The target was a NUDIX domain-containing protein from the Terrabacteria group.

Target sequence: MEVRFYDSVPDEKLRFAVVIARHAGRWVFCRHRARDTWEAPGGHREPGEAVETTARRELHEETGAEEYALRPVCAYSVTGMDGAGEESFGMLYAAEIERFGALPPLEIERILLAYEPPGPWTYPEVHPKLMAKAAELFP

Starting nanobody binder, numbered sequentially: DVQLQASGGGSVQAGGSLRLSCVASQNVSDFSLLGWYRQVPGSQRERVALINGDDITYAGSVEGRFTISRDNAKNSIYLQMNNLKPEDSAVYYCRAFSFGDYWGQGTQVTVSS

In silico complex, binder last:
């Protein structure tokens, strides 16, 4: 599984968004009800949705964030995610969260705020690279 | 480094009006949250008004009387305060939040009966 970063990618290729988020100096992660692993907030773009709207929607749905700053970091691709060898493209965002509301009762069981990246990761060959790339936007 | 300079405070009789201004050292459109807070000595600072993207919210005690606004061309945010009451007396602080959290130095508002 391989990750590559791009200055720009045509919008129509961007199929998902991932948000590397912080609150009060701690990284924000979420755990899906069906898994025992951690991941960054994110998800697939819906038809007709701008990729930034995907990022904002997924950040709220998966963490309950209500007051936050959001910045694009860069486009990226992942090759070999499902073993098919095809390259898939997404947009990486960074977020600084001021306030959370209630976690929507959807697919995320809970969130974690941590000074260090947790383990185990859902995608251990992807998440650390995205986190390292986004980390430079944080003070 | 972002700097915020608050001004416009003063003394006014109950029922009067004041307009607070806060000038930022960079474009206010760079910030995701812009707000006004106030503090009475011995109490915690409380939120008065917030711009959160396109959404504006107010504390219940000031709703209908206070209006927050911004002027991107002047790098400024404002708080128009109408029908002022003695309980509105406080030091008022502006705030700008993004990947940094910045506060103005405060401006005193004193409302006499």
């Amino acid at each position: 599984m391989e990750v590559r970063f791009y200055d720009s990618v045509p919008d129509e290729k961007l199929r998902f968004a991932v948000v590397i988020a912080r609150h009060a100096g701690r990284w924000v992660f979420c755990r899906h009800r069906a898994r025992d692993t951690w991941e960054a907030p994110g998800g697939h773009r819906e038809p007709g949705e701008a990729v930034e709207t995907t990022a904002r929607r997924e950040l709220h749905e998966e963490t309950g964030a209500e007051e936050y700053a959001l910045r694009p970091v860069c486009a990226y691709s992942v090759t070999g995610m499902d073993g098919a060898g095809e390259e898939s493209f997404g947009m990486l965002y960074a977020a600084e969260i001021e306030r959370f509301g209630a976690l929507p009762p959807l697919e995320i069981e809970r969130i974690l705020l941590a000074y260090e990246p947790p383990g185990p990761w859902t995608y251990p060959e992807v998440h650390p690279k995205l986190m390292a790339k986004a980390a430079e936007l944080f003070p | 480094d972002v700097q915020l300079q608050a001004s416009g405070g003063g003394s006014v009789q109950a029922g009067g009006s004041l307009r607070l201004s806060c000038v930022a050292s960079q474009n206010v459109s760079d910030f995701s949250l812009l707000g006004w807070y106030r503090q009475v000595p011995g109490s915690q600072r409380e939120r008065v008004a917030l711009i959160n993207g396109d959404d504006i919210t107010y504390a219940g005690s000031v709703e209908g009387r206070f209006t927050i606004s911004r002027d991107n061309a002047k790098n400024s945010i404002y708080l128009q305060m109408n029908n002022l009451k003695p309980e509105d007396s406080a030091v008022y602080y502006c705030r700008a939040f993004s990947f940094g959290d910045y506060w103005g130095q405060g401006t005193q508002v004193t409302v006499s009966s």

All structures and binding outcomes here were computed rather than measured, and may be mistaken.

## Round 1: S32W and R95Y

Together, S32W and R95Y underperformed the starting design by far in silico. The binder's Ser32, in CDR1, had rested against target Ala69, while Arg95, in CDR3, had formed a salt bridge with target Glu98. The variant could not be placed reliably. Added bulk or lost charge could have been responsible.

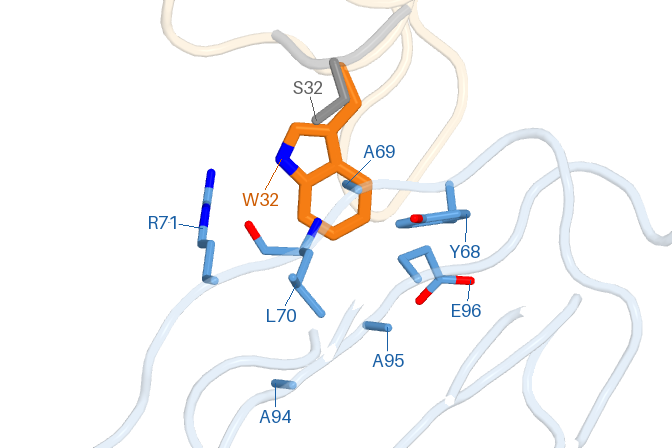
S32W overlaid on the earlier pose near target Ala69 and Arg71, with the old side chain gray, the new one orange and target residues blue. Dashes in these pictures mark polar contacts in a single prediction; some don't hold up in repeat predictions, and the text doesn't count them.

## Round 2: N52K and S98Q

N52K with S98Q fell far behind the running best in silico. In the binder, Asn52 of CDR2 had hydrogen-bonded to the target's Glu66 backbone, and Ser98 of CDR3 to target Arg71. Both replacements were longer, and no dependable binding mode emerged.

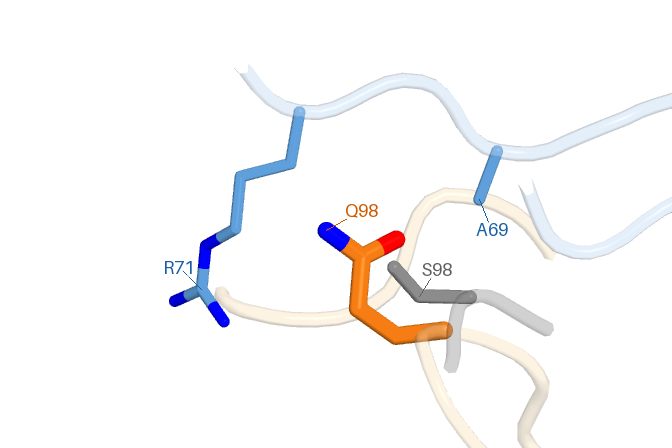
S98Q beside target Ala69 and Arg71.

## Round 3: N52M

N52M alone underperformed heavily in silico. Methionine cannot donate the side-chain hydrogen bond that asparagine made to the target's Glu66 backbone, which may explain why the modelled complex became uncertain.

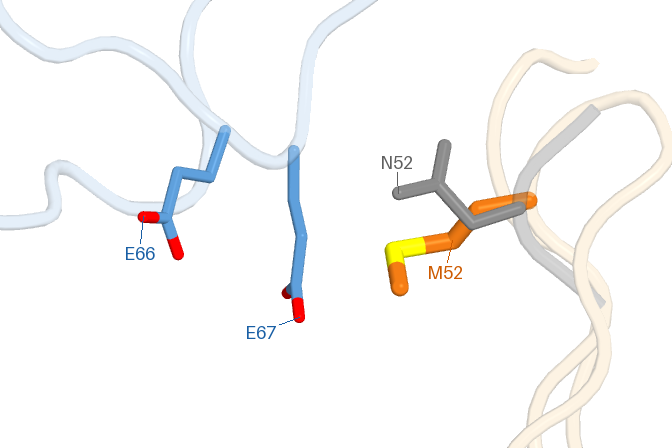
N52M overlaid on the earlier pose near target Glu66 and Glu67.

## Round 4: R95S and F99L

The pairing of R95S and F99L greatly underperformed in silico. The binder's Phe99, in CDR3, had nestled among target Ala69, Arg71, Ala94, Ala95, Glu96, Leu137 and Phe138, a patch whose nonpolar surfaces suit an aromatic ring. The binder now sat differently: Leu99 only grazed the target, and Ser95 made no lasting contact to replace the salt bridge.

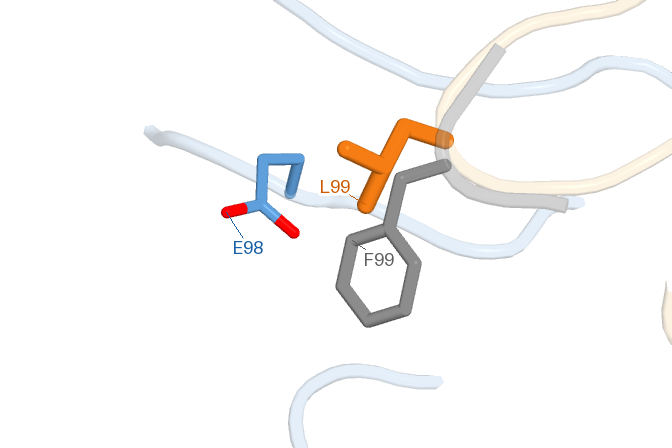
F99L near target Glu98, with the two binders superposed.

## Round 5: D30Y and R95A

With D30Y and R95A, the binder again underperformed by a wide margin in silico, and its placement was unreliable. Its Asp30, in CDR1, had only brushed target Arg71, so losing the salt bridge to target Glu98 seemed the likelier cause, though neither substitution was tested alone.

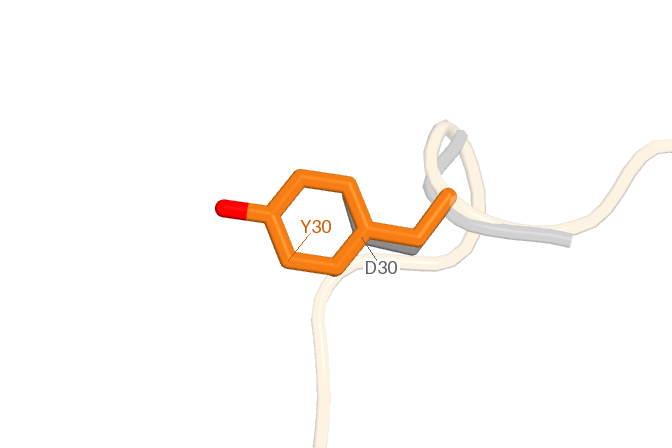
D30Y overlaid on the earlier pose, with no target residue close enough to draw.

## Round 6: S98Y and F99Y

S98Y plus F99Y underperformed badly in silico, yielding no trustworthy complex. One tyrosine replaced the small serine bonded to target Arg71, and the other added a hydroxyl to the well-packed ring. Either might have crowded the site.

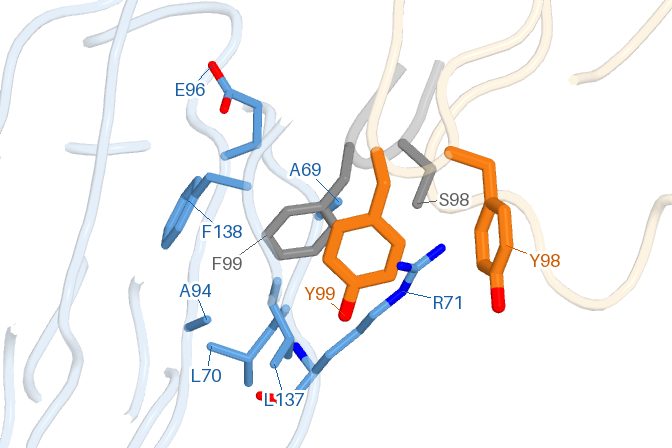
S98Y and F99Y overlaid on the earlier pose near target Arg71, Leu137 and Phe138.

## Round 7: S32E and S98A

S32E with S98A outperformed the starting design in silico and became the running best. The binder's Glu32 kept the packing on target Ala69 and added a salt bridge to target Arg71. Ala98 gave up serine's hydrogen bond to that arginine, but the binder's Asp30 backbone gained one. The new charge pairing plausibly helped, although the substitutions' contributions could not be separated.

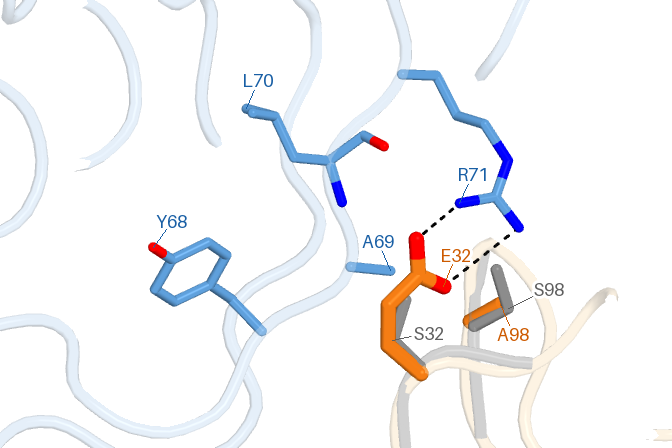
S32E and S98A beside target Ala69 and Arg71.

## Round 8: E32Q and F97H

Combining E32Q and F97H left the binder far behind the new running best in silico, without a credible pose. Glutamine removed the charge that had paired with target Arg71. Histidine put a smaller, polar ring where Phe97 of CDR3 had lain against target Glu96, Ile97 and Glu98.

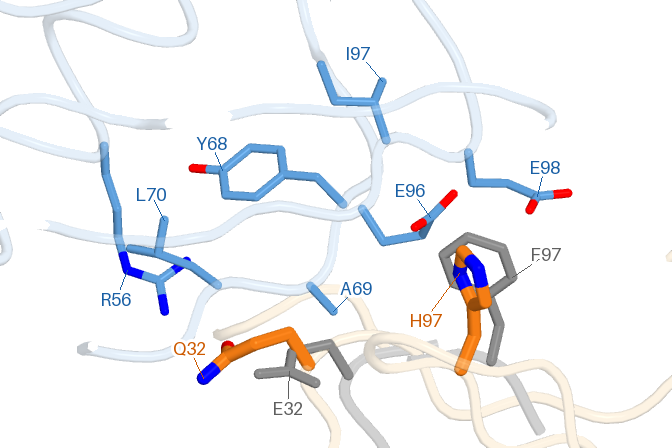
E32Q and F97H with target Ala69, Glu96, Ile97 and Glu98.

## Round 9: D30M and F97Y

In silico, D30M with F97Y underperformed severely. Yet the binder's Met30 kept the backbone bond to target Arg71, and Tyr97 preserved the ring's packing while adding hydrogen bonds to target Glu96 and the Ile97 backbone. The contacts did not explain the drop.

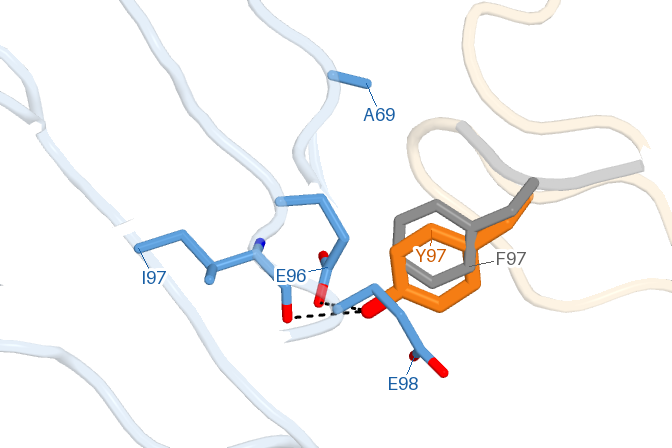
F97Y beside target Glu96, Ile97 and Glu98.

## Round 10: F99W

On its own, F99W underperformed by a large margin in silico, and the binder's position became doubtful. The larger ring may not have fitted beside target Leu137 and Phe138. With the earlier leucine and tyrosine variants, this suggested a site closely matched to phenylalanine.

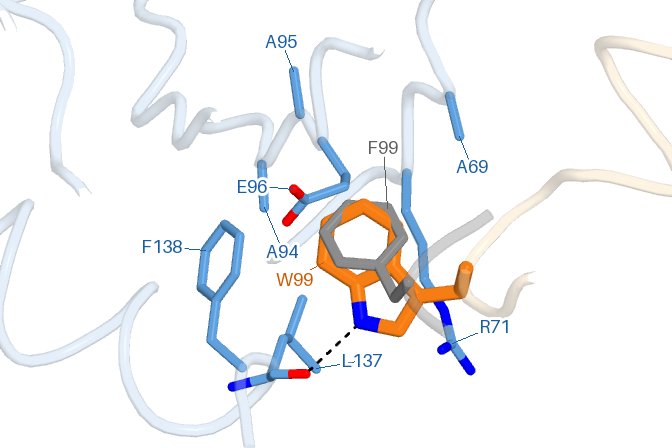
F99W among target Ala69, Arg71, Leu137 and Phe138.

## Round 11: E32Y and F99Y

E32Y and F99Y together greatly underperformed in silico. The binder moved to another surface, where Tyr32 lay against target Pro128, Lys129 and Ala132, and Tyr99 against Pro128. Changing both the salt-bridging glutamate and the packed phenylalanine apparently left too little to hold the original arrangement.

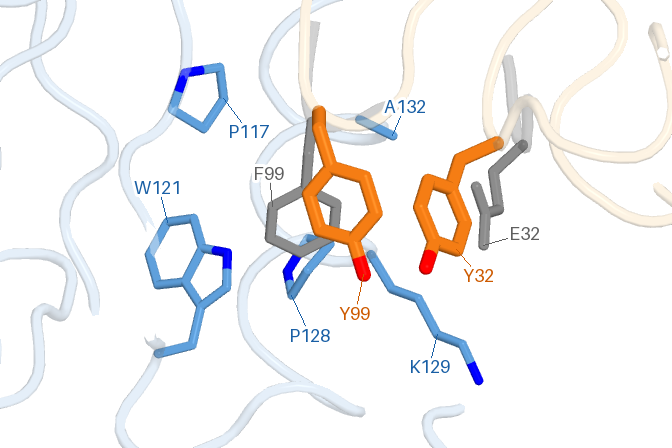
E32Y and F99Y near target Pro128, Lys129 and Ala132, with the two binders superposed.

## Round 12: E32Y

Even alone, E32Y underperformed sharply in silico. The binder's Tyr32 merely skimmed target Ala69 and offered Arg71 no salt bridge. Its Phe31 gained contacts with target Leu70 and Arg71, but Asp30 lost its backbone bond, and both CDR3 phenylalanines lost some packing. This supported a preference for a negative charge at position 32.

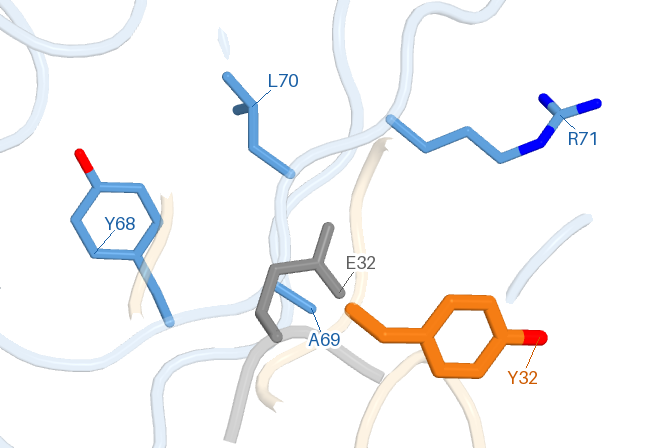
E32Y beside target Ala69, Leu70 and Arg71.

## Round 13: F97H

The single substitution F97H underperformed by far in silico. The binder's His97 scarcely reached target Glu98, and Leu33, in CDR1, lost its packing on target Glu67 and Glu98. Binder Tyr37 gained a hydrogen bond to Glu98, and Asn52 switched from the target's Glu66 backbone to that of Tyr68. Phenylalanine thus seemed to help seat the neighbouring loops too.

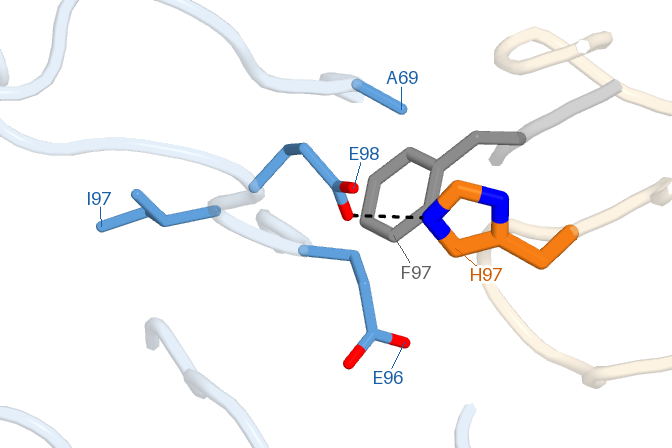
F97H near target Glu96, Ile97 and Glu98.

## Round 14: E32G and N52H

E32G with N52H underperformed in silico, though less severely than the preceding variant. The binder's Gly32 lost the salt bridge to target Arg71. His52 kept the bond to the target's Glu66 backbone, added one to the Tyr68 backbone, and packed against Glu67 and Tyr68. Those gains may have partly offset the missing charge.

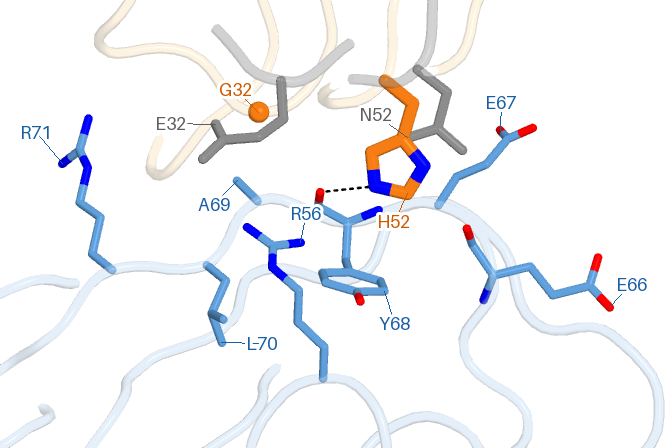
E32G and N52H along target Glu66, Glu67, Tyr68 and Ala69.

## Round 15: E32D

E32D outperformed the running best in silico and took its place. The binder's Asp32 retained the packing on target Ala69 and the salt bridge to Arg71, and added a hydrogen bond to the target's Leu70 backbone. The shorter side chain probably positioned its carboxylate to serve both partners, outweighing binder Phe97's lost contact with target Ile97.

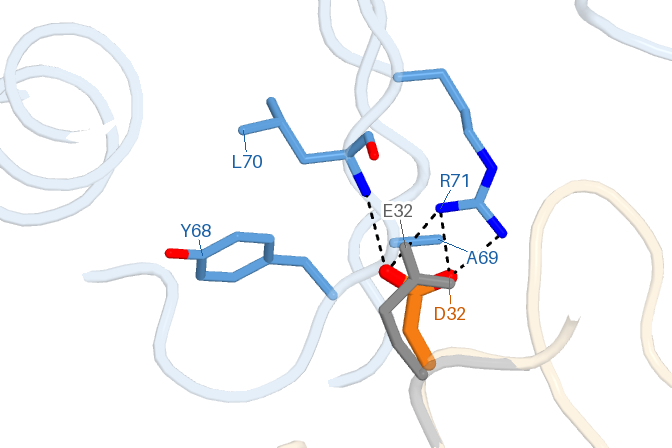
E32D beside target Ala69, Leu70 and Arg71.

## Round 16: D30N

D30N roughly matched the running best in silico and was not kept. The binder's Asn30 made the same hydrogen bond to target Arg71. Because that bond came from the binder's backbone, the side-chain charge appeared dispensable.

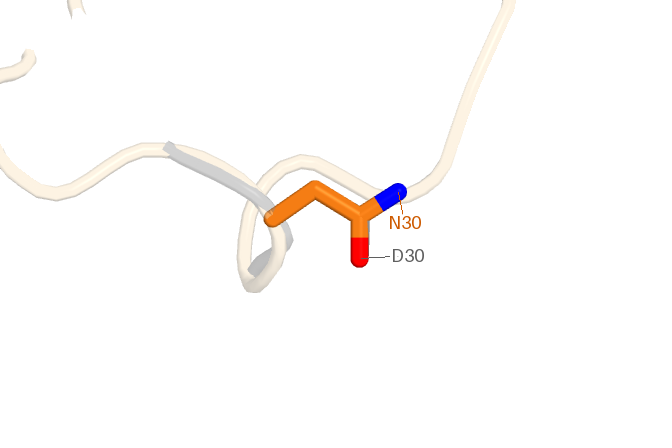
D30N, with no target residue near enough to draw.

## Round 17: L33V and N52Y

L33V paired with N52Y underperformed heavily in silico. The binder's shorter Val33 barely reached target Glu67, where leucine had packed on both Glu67 and Glu98. Tyr52 rested on target Glu66 and Glu67 without asparagine's hydrogen bond, and binder Asp32 lost its bond to target Leu70. New contacts, including a salt bridge from framework Arg47 to target Glu98, evidently did not compensate.

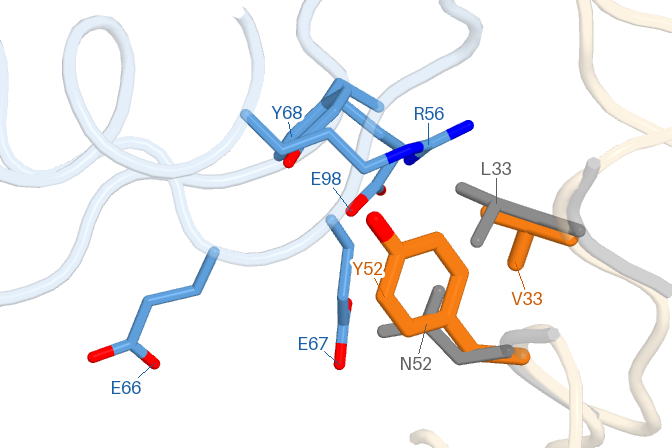
L33V and N52Y near target Glu66, Glu67 and Glu98.

## Round 18: F97W

F97W fell far short of the running best in silico. The binder's Trp97 hydrogen-bonded to target Glu98 but no longer packed on Glu96. Although binder Asn52 and Phe99 gained hydrogen bonds, Leu33 lost its packing and Asp32 its bond to target Leu70. Like histidine, tryptophan seemed to unsettle the surrounding fit.

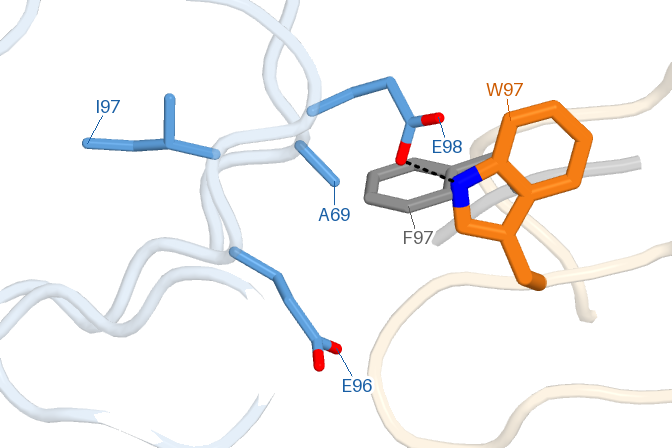
F97W beside target Glu96, Ile97 and Glu98.

## What the predictions favor

The best design overall came from round 15 and differed from the start by S32D and S98A. It far outperformed the starting design in silico, with a confidently predicted interface.

Final sequence: DVQLQASGGGSVQAGGSLRLSCVASQNVSDFDLLGWYRQVPGSQRERVALINGDDITYAGSVEGRFTISRDNAKNSIYLQMNNLKPEDSAVYYCRAFAFGDYWGQGTQVTVSS

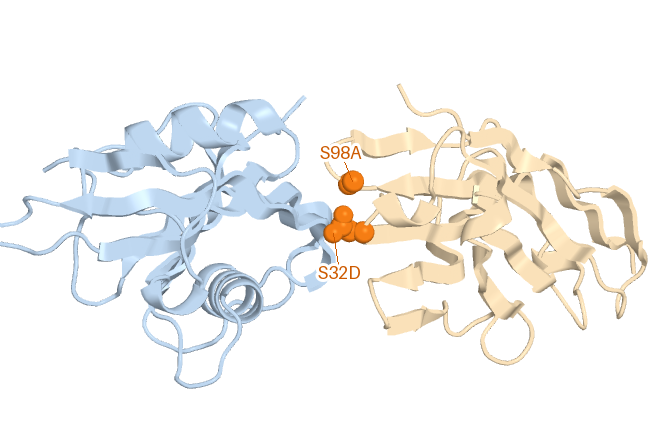
The final complex, with the target pale blue, the binder pale orange and the substituted side chains as orange spheres.

The predictions favor an acidic residue at binder position 32, preferably aspartate, which reached both target Arg71 and the Leu70 backbone. They also favor phenylalanine at binder positions 97 and 99, the former against target Glu96 and Glu98, the latter in the patch including Ala69, Leu137 and Phe138. Binder position 52 appears to need a hydrogen-bond donor that fits the target's Glu66 backbone, as asparagine did.

Around target Glu67 and Glu98, the best model retained salt bridges from binder Arg47 and Arg95, respectively, and packing from Leu33 and Leu50. None of these was changed alone, so their individual importance remains uncertain. Binder position 98 accommodated a small side chain, and position 30 accepted aspartate or asparagine.

The predictions argue against removing the charge at binder position 32, resizing either CDR3 phenylalanine or making it more polar, and trading the hydrogen bond at position 52 for hydrophobic bulk. Extra contacts were no guarantee of better predicted binding, especially when they displaced existing ones.